Designing a minibinder against mRNA-decapping enzyme subunit 2

This site on mRNA-decapping enzyme subunit 2 mixes aromatic rings and methionines with charged side chains and exposed backbone. A binder has to cover the greasy parts while giving the polar groups partners to replace the water they lose.

Target sequence: MSNAVRTVESVWNYPRPPALERVPYNLKVVWQPPPQSGAVAVTIADSDHAWAVKETSHPPTYYFPPQDVRLKFLRESRARHTMCEWKGIAHYWDLVPPEKVLNGTSADQLEPIVRARVWSYPSPTPLARDLKEHLCFYPSPQTDPNTVGTWECFADGEKVKPQEGDFYGGWVTSWISGGKKGMKGGDAKDYAGI

Starting minibinder, 79 residues: MKDLEIALNLLNRAVFVTKLLIKADKKNPEKYRKIFAKVREAYVKFVENPEDDEEFRKLFKIVDKLERVASKVAGLHPT

Predicted structure:
Amino acid sequence: MSNAVRTVESVWNYPRPPALERVPYNLKVVWQPPPQSGAVAVTIADSDHAWAVKETSHPPTYYFPPQDVRLKFLRESRARHTMCEWKGIAHYWDLVPPEKVLNGTSADQLEPIVRARVWSYPSPTPLARDLKEHLCFYPSPQTDPNTVGTWECFADGEKVKPQEGDFYGGWVTSWISGGKKGMKGGDAKDYAGI
Amino acid sequence: MKDLEIALNLLNRAVFVTKLLIKADKKNPEKYRKIFAKVREAYVKFVENPEDDEEFRKLFKIVDKLERVASKVAGLHPT
Repeated sequence: MSNAVRTVESVWNYPRPPALERVPYNLKVVWQPPPQSGAVAVTIADSDHAWAVKETSHPPTYYFPPQDVRLKFLRESRARHTMCEWKGIAHYWDLVPPEKVLNGTSADQLEPIVRARVWSYPSPTPLARDLKEHLCFYPSPQTDPNTVGTWECFADGEKVKPQEGDFYGGWVTSWISGGKKGMKGGDAKDYAGI
Repeated sequence: MKDLEIALNLLNRAVFVTKLLIKADKKNPEKYRKIFAKVREAYVKFVENPEDDEEFRKLFKIVDKLERVASKVAGLHPT
């Protein structure tokens, strides 16, 4: 696998409209149970065949083909659909407890442990047709009272940091730079009360 | 210059997002028009001093705030 230092990319050199690029490295998402739970870590997604969306000011988002995602751990979320003007209508997914699914309980019978931190475009616009049914993960689950455990995301074997502010779903690694301008989403407190 | 292109794109983005917000929340359109006026003010200040990273950052953050509001109010996908 690649151990080479990747060429640094500035998010301010990413295009608008966004670029879709094949990802030339492995991507992985691993759910980590709470430390006292007795459960073991579970790989949710593992792909050498993802797409990256690269857009000015954002670190990349990564779209996993559905065959590389263990969909039995996911359930379509009741979260409201959202609209992207160039990708289409996003549908969201919840994670259910992987250990209970592995023990034979149907995902339909389980309460979600991570809500709406995965999305997909089942009917994308023509511009985004390569993303059809691919799943994109926020780099970490939202911290709300119902979140159980966490997940860790890896790109080219490097643990990913969430895009600052944890509002946007970008994956930050050592070769992705915001430069002097930073990346979109930081300092979210500065915008309270618009 | 590249920063001037980005700034113009941010202004155009703010127009789009402001229209979405006004359409989605018809009870209070002046709230969104006032925020857009701040975007235009920040844009003009940046264009007058395009080497000023602080003015660029102000423009960038106001537009980001607008997009975050549009995600909550109008269902705009964050990315």

All structures and binding effects here come from computation, and none is measured. Each mutant is made from and compared with the best design so far, called the template.

Per the model, E67D probably leaves affinity about the same. In the binder's third helix, E67 forms a salt bridge with target K184, and the shorter aspartate keeps it. Either acid seems to suit this lysine. The template retains E67.

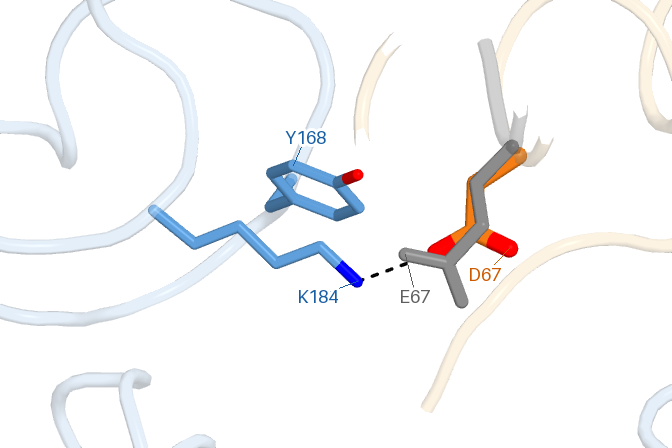
E67D is shown beside target Y168 and K184, with the old side chain in gray, the new one in orange and target residues in blue. These views use one predicted model apiece and draw its polar contacts as dashes; some don't hold up in repeat predictions, and the text doesn't count them.

The predicted effect of F60Y, K61W and R68L together is unfavorable. In the template's third helix, F60 rests against target W12, S57, M183 and K184, K61 pairs with target D187, and R68 lies on target F167. The mutant cannot be placed reliably, so its contacts offer no explanation, although tryptophan cannot replace a salt bridge. The set is dropped.

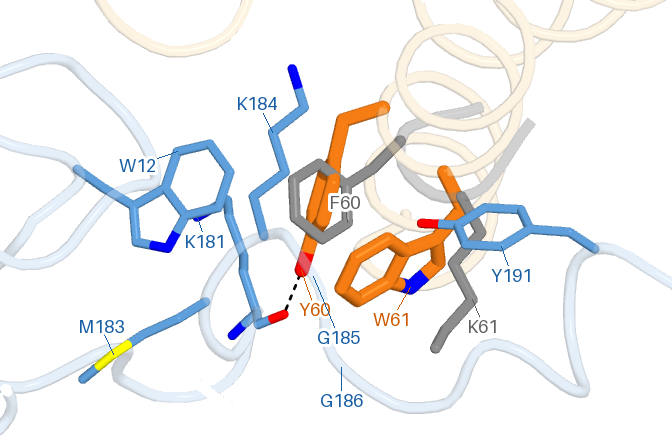
K61W and F60Y are shown with target residues including W12, M183, K184 and Y191.

The expectation is that L76V weakens binding. In the binder's C-terminal loop, L76 leans on target M83, which valine only grazes. The shorter side chain probably lacks the reach to cover the methionine, and L76 stays.

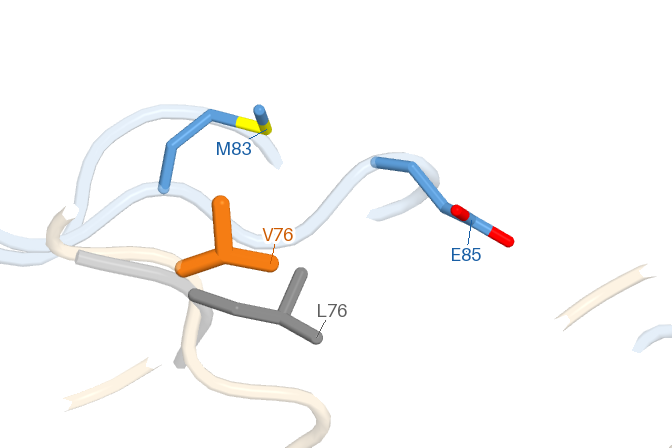
L76V appears beside target M83 and E85.

According to the model, G75V probably lowers affinity. G75, in the same loop, makes a backbone hydrogen bond with the backbone of target M83. The mutant has no dependable bound structure, so the cause is uncertain, but a branched residue may not fit the space or backbone shape that glycine allows. G75 is kept.

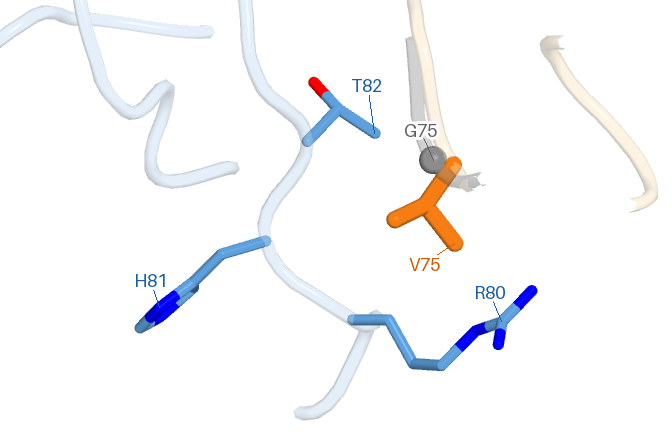
G75V is drawn with target R80, H81 and T82.

For L10Y, the computed effect on binding is favorable. L10, in the binder's first helix, has no consistent contact with the target, whereas tyrosine reaches target W12 and hydrogen bonds to target S57. A ring tipped with a hydroxyl seems well matched to this partly aromatic, partly polar patch. The mutant becomes the template.

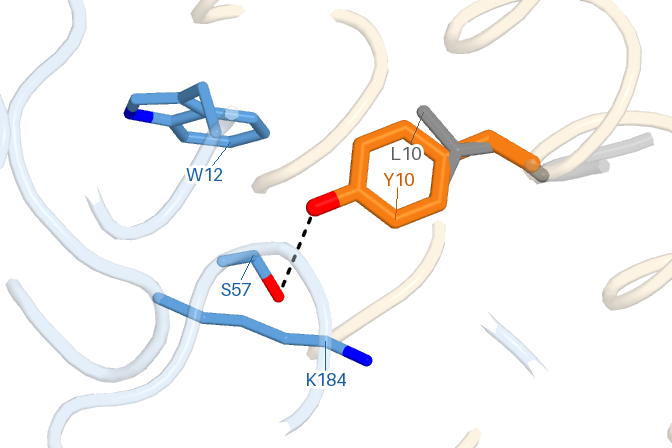
L10Y is shown among target W12, S57 and K184.

Combining R57E, E67Q and L76K is expected to weaken binding greatly. In the template, R57 in the third helix bonds to the backbone of target K180, E67 engages target Y168 and K184, and L76 skims target M83 and E85. No trustworthy placement emerges for the mutant. All three substitutions alter charge, and none can be singled out or is carried forward.

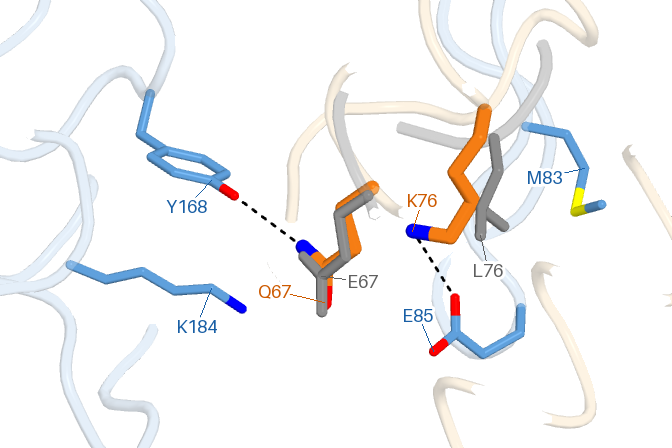
E67Q and L76K appear with target M83, E85, Y168 and K184.

Per the model, R57L probably lowers affinity. Like arginine, leucine lies against target K181, but its side chain cannot hydrogen bond to the backbone of target K180. Nonpolar contact alone appears insufficient here, so R57 stays.

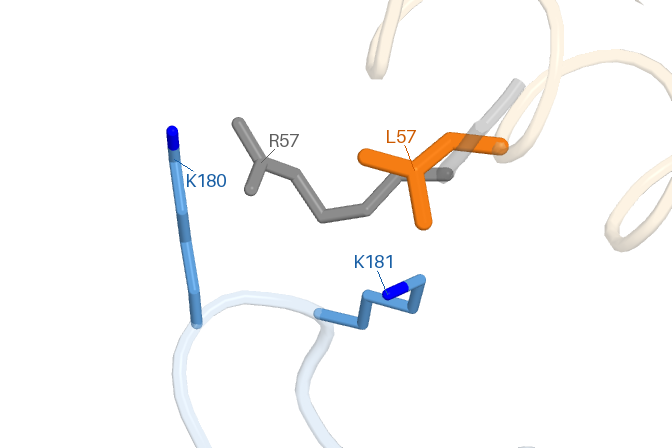
R57L is drawn beside target K180 and K181.

The prediction for K2V is unfavorable. K2, at the start of the binder's first helix, donates a hydrogen bond to target N13, while valine makes no lasting contact. Losing that long polar side chain is a plausible cause, and the template keeps it.

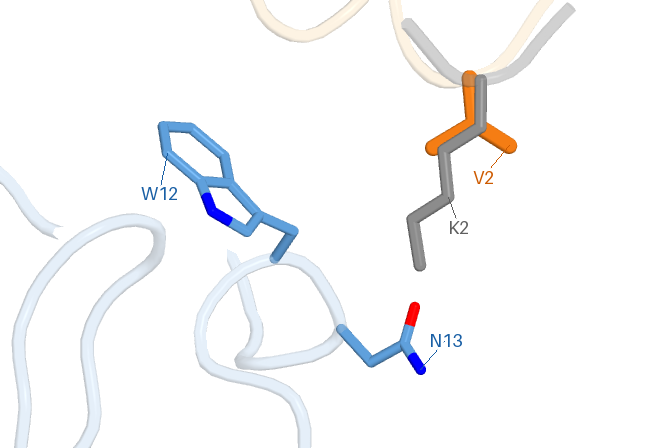
K2V is shown next to target W12 and N13.

Together, F16V, R57Q and I62M are expected to weaken binding. Valine gives up the contact that F16, in the first helix, makes with target E85. Glutamine moves the hydrogen bond of binder position 57 from the backbone of target K180 to that of K181. In the third helix, M62 touches target I194 where I62 touches target Y191. Any of these shifts could matter, and the set is discarded.

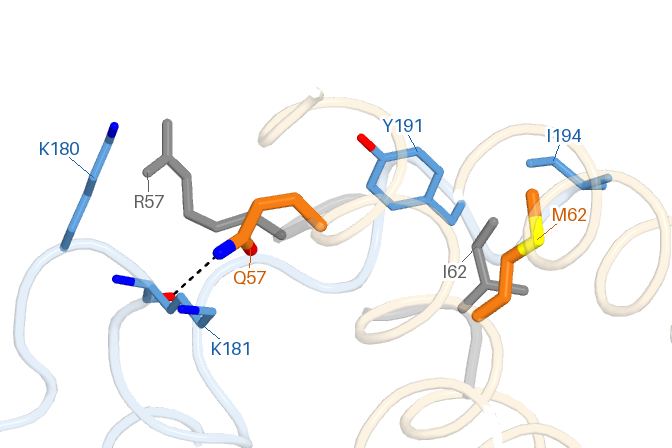
R57Q and I62M appear with target K180, K181, Y191 and I194.

The model suggests that R13H boosts affinity. In the binder's first helix, R13 forms a salt bridge with target E85 but also sits near the positive charge of target R16. Histidine, which is mostly neutral, hydrogen bonds to both, and binder N9 gains a bond to target R16. The likely benefit is less repulsion with both polar neighbors still engaged. H13 joins the template.

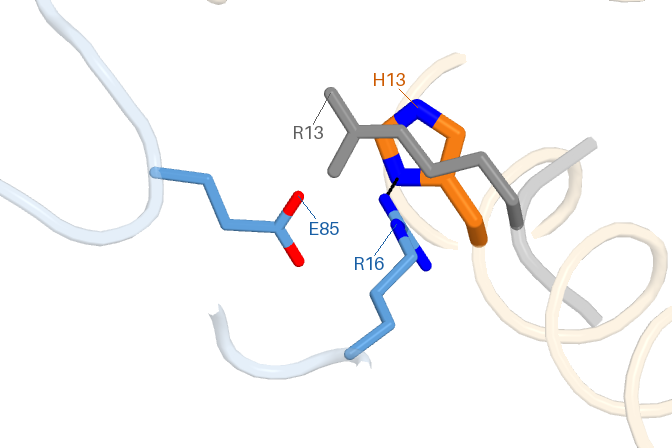
R13H is drawn with target R16 and E85.

The computed effect of F56Q is strongly unfavorable. F56, in the third helix, sits against target W12 and K181, and glutamine keeps only the lysine contact. A polar amide is probably a poor replacement for a ring beside tryptophan. The bond from binder N9 to target R16 also disappears. F56 is retained.

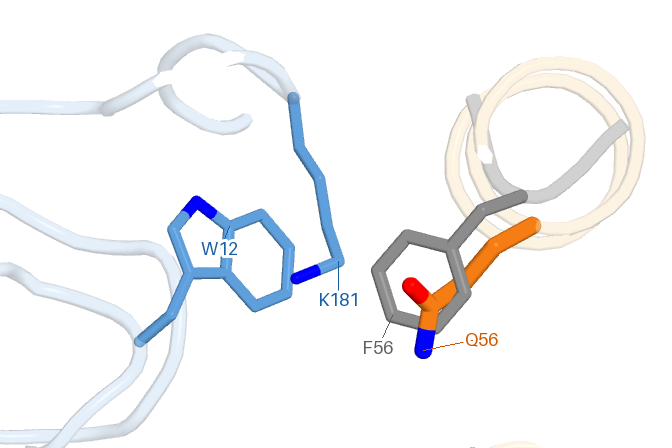
F56Q is shown beside target W12 and K181.

The expectation for F16Y, E67N and L76R is weaker binding. Tyrosine preserves the contact with target E85. Asparagine still bonds to target Y168 but loses the salt bridge to target K184, and arginine trades contact with target M83 for a salt bridge to target E85. The new charge pair may not repay those losses, though the effects cannot be separated. The template is unchanged.

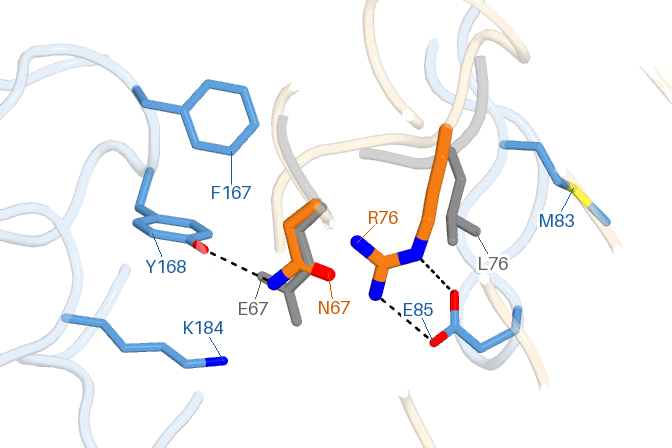
E67N and L76R appear with target M83, E85, F167, Y168 and K184.

Per the model, I6N, F56Y and R68W probably lower affinity sharply. I6, in the first helix, makes nonpolar contact with target W12 and T56; asparagine still touches the threonine but swaps packing against the tryptophan for a bond to its backbone. Binder Y56 keeps the partners of F56. Binder W68 stays on target F167 and adds target Y191 and A192, but loses a bond to the backbone of target G185. Poorer cover of target W12 is one possible cause, and none of the three is kept.

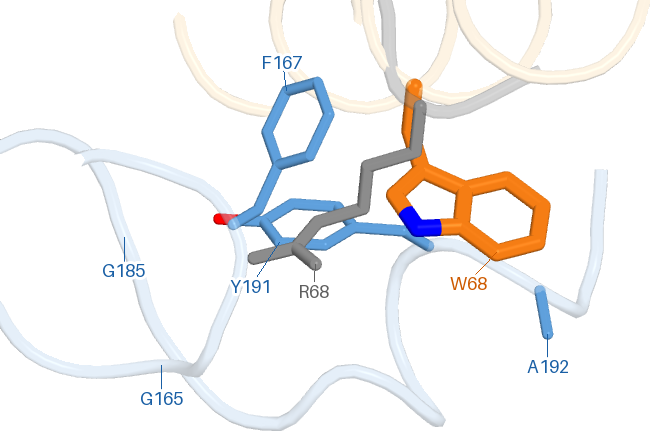
R68W is drawn with target residues including F167, G185, Y191 and A192.

The predicted effect of L59F, R68K and L76F is favorable. Binder position 59, in the third helix, has no regular target contact before or after. K68 remains on target F167 without the arginine's bond to target G185, and F76 covers target E85 as well as M83. Binder Y10 also gains contacts. A benefit from the larger ring at 76 would fit the earlier valine result, but is not isolated here. All three enter the template.

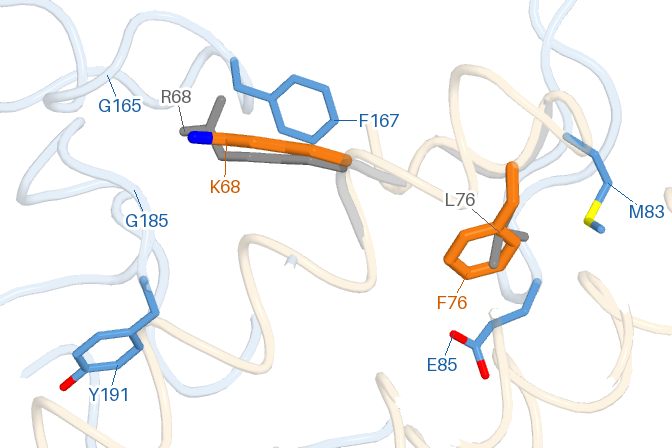
R68K and L76F are shown with target residues including M83, E85, F167 and G185.

F60I, S71Y and T79V together are expected to strengthen binding. I60 keeps the contacts of F60 with target W12 and K184. Y71, late in the third helix, adds target T82 while retaining target R80 and F167. At the binder's C terminus, V79 gives up a bond to target Y63 and the hydroxyl bond to target Y121, but its backbone still bonds to target K87 and Y121, and it touches target Y168 as well as W119. Broader nonpolar contact may explain the joint gain, and all three are kept.

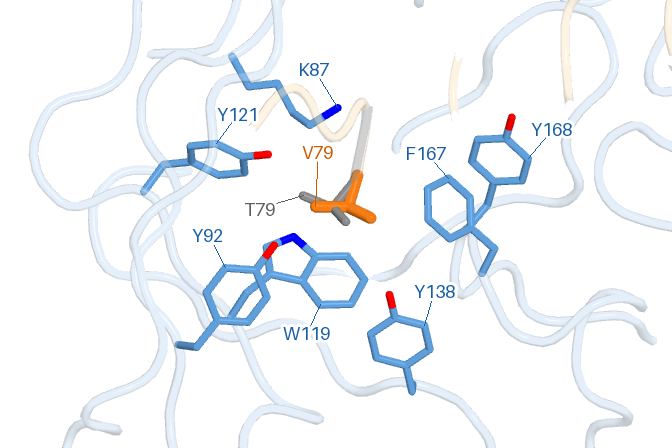
T79V appears among target residues including K87, W119, Y121 and Y168.

This last mutant is the best design overall, predicted to bind far better than the start and with a confidently modelled interface. It carries L10Y, R13H, L59F, F60I, R68K, S71Y, L76F and T79V.

Final sequence: MKDLEIALNYLNHAVFVTKLLIKADKKNPEKYRKIFAKVREAYVKFVENPEDDEEFRKFIKIVDKLEKVAYKVAGFHPV

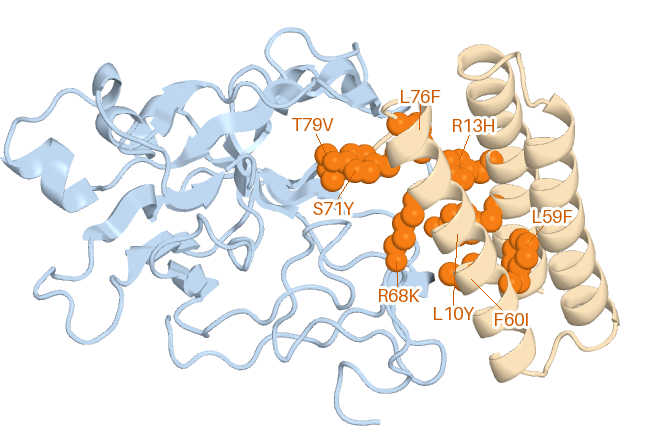
The final complex shows the target in pale blue and the binder in pale orange, with side chains that differ from the start as orange spheres.

The predictions favor a binder that surrounds target W12 with hydrophobic side chains at positions 6, 56 and 60, with the clearest evidence for F56. On the first helix they favor tyrosine at 10 to reach target S57, histidine at 13 between target R16 and E85, and lysine over valine at 2. On the third helix they favor arginine at 57 for the backbone of target K180, and accept either acid at 67 opposite target K184. Binder D64, H77 and P78 also carry the interface around target F167 and Y168, but are untested.

In the binder's loop, the predictions favor glycine at 75 and a large hydrophobic residue at 76 against target M83, although F76, like Y71 and V79, is supported only as part of a group. They disfavor valine at 75 or 76, leucine at 57, a polar amide at 56 and a positive charge close to target R16.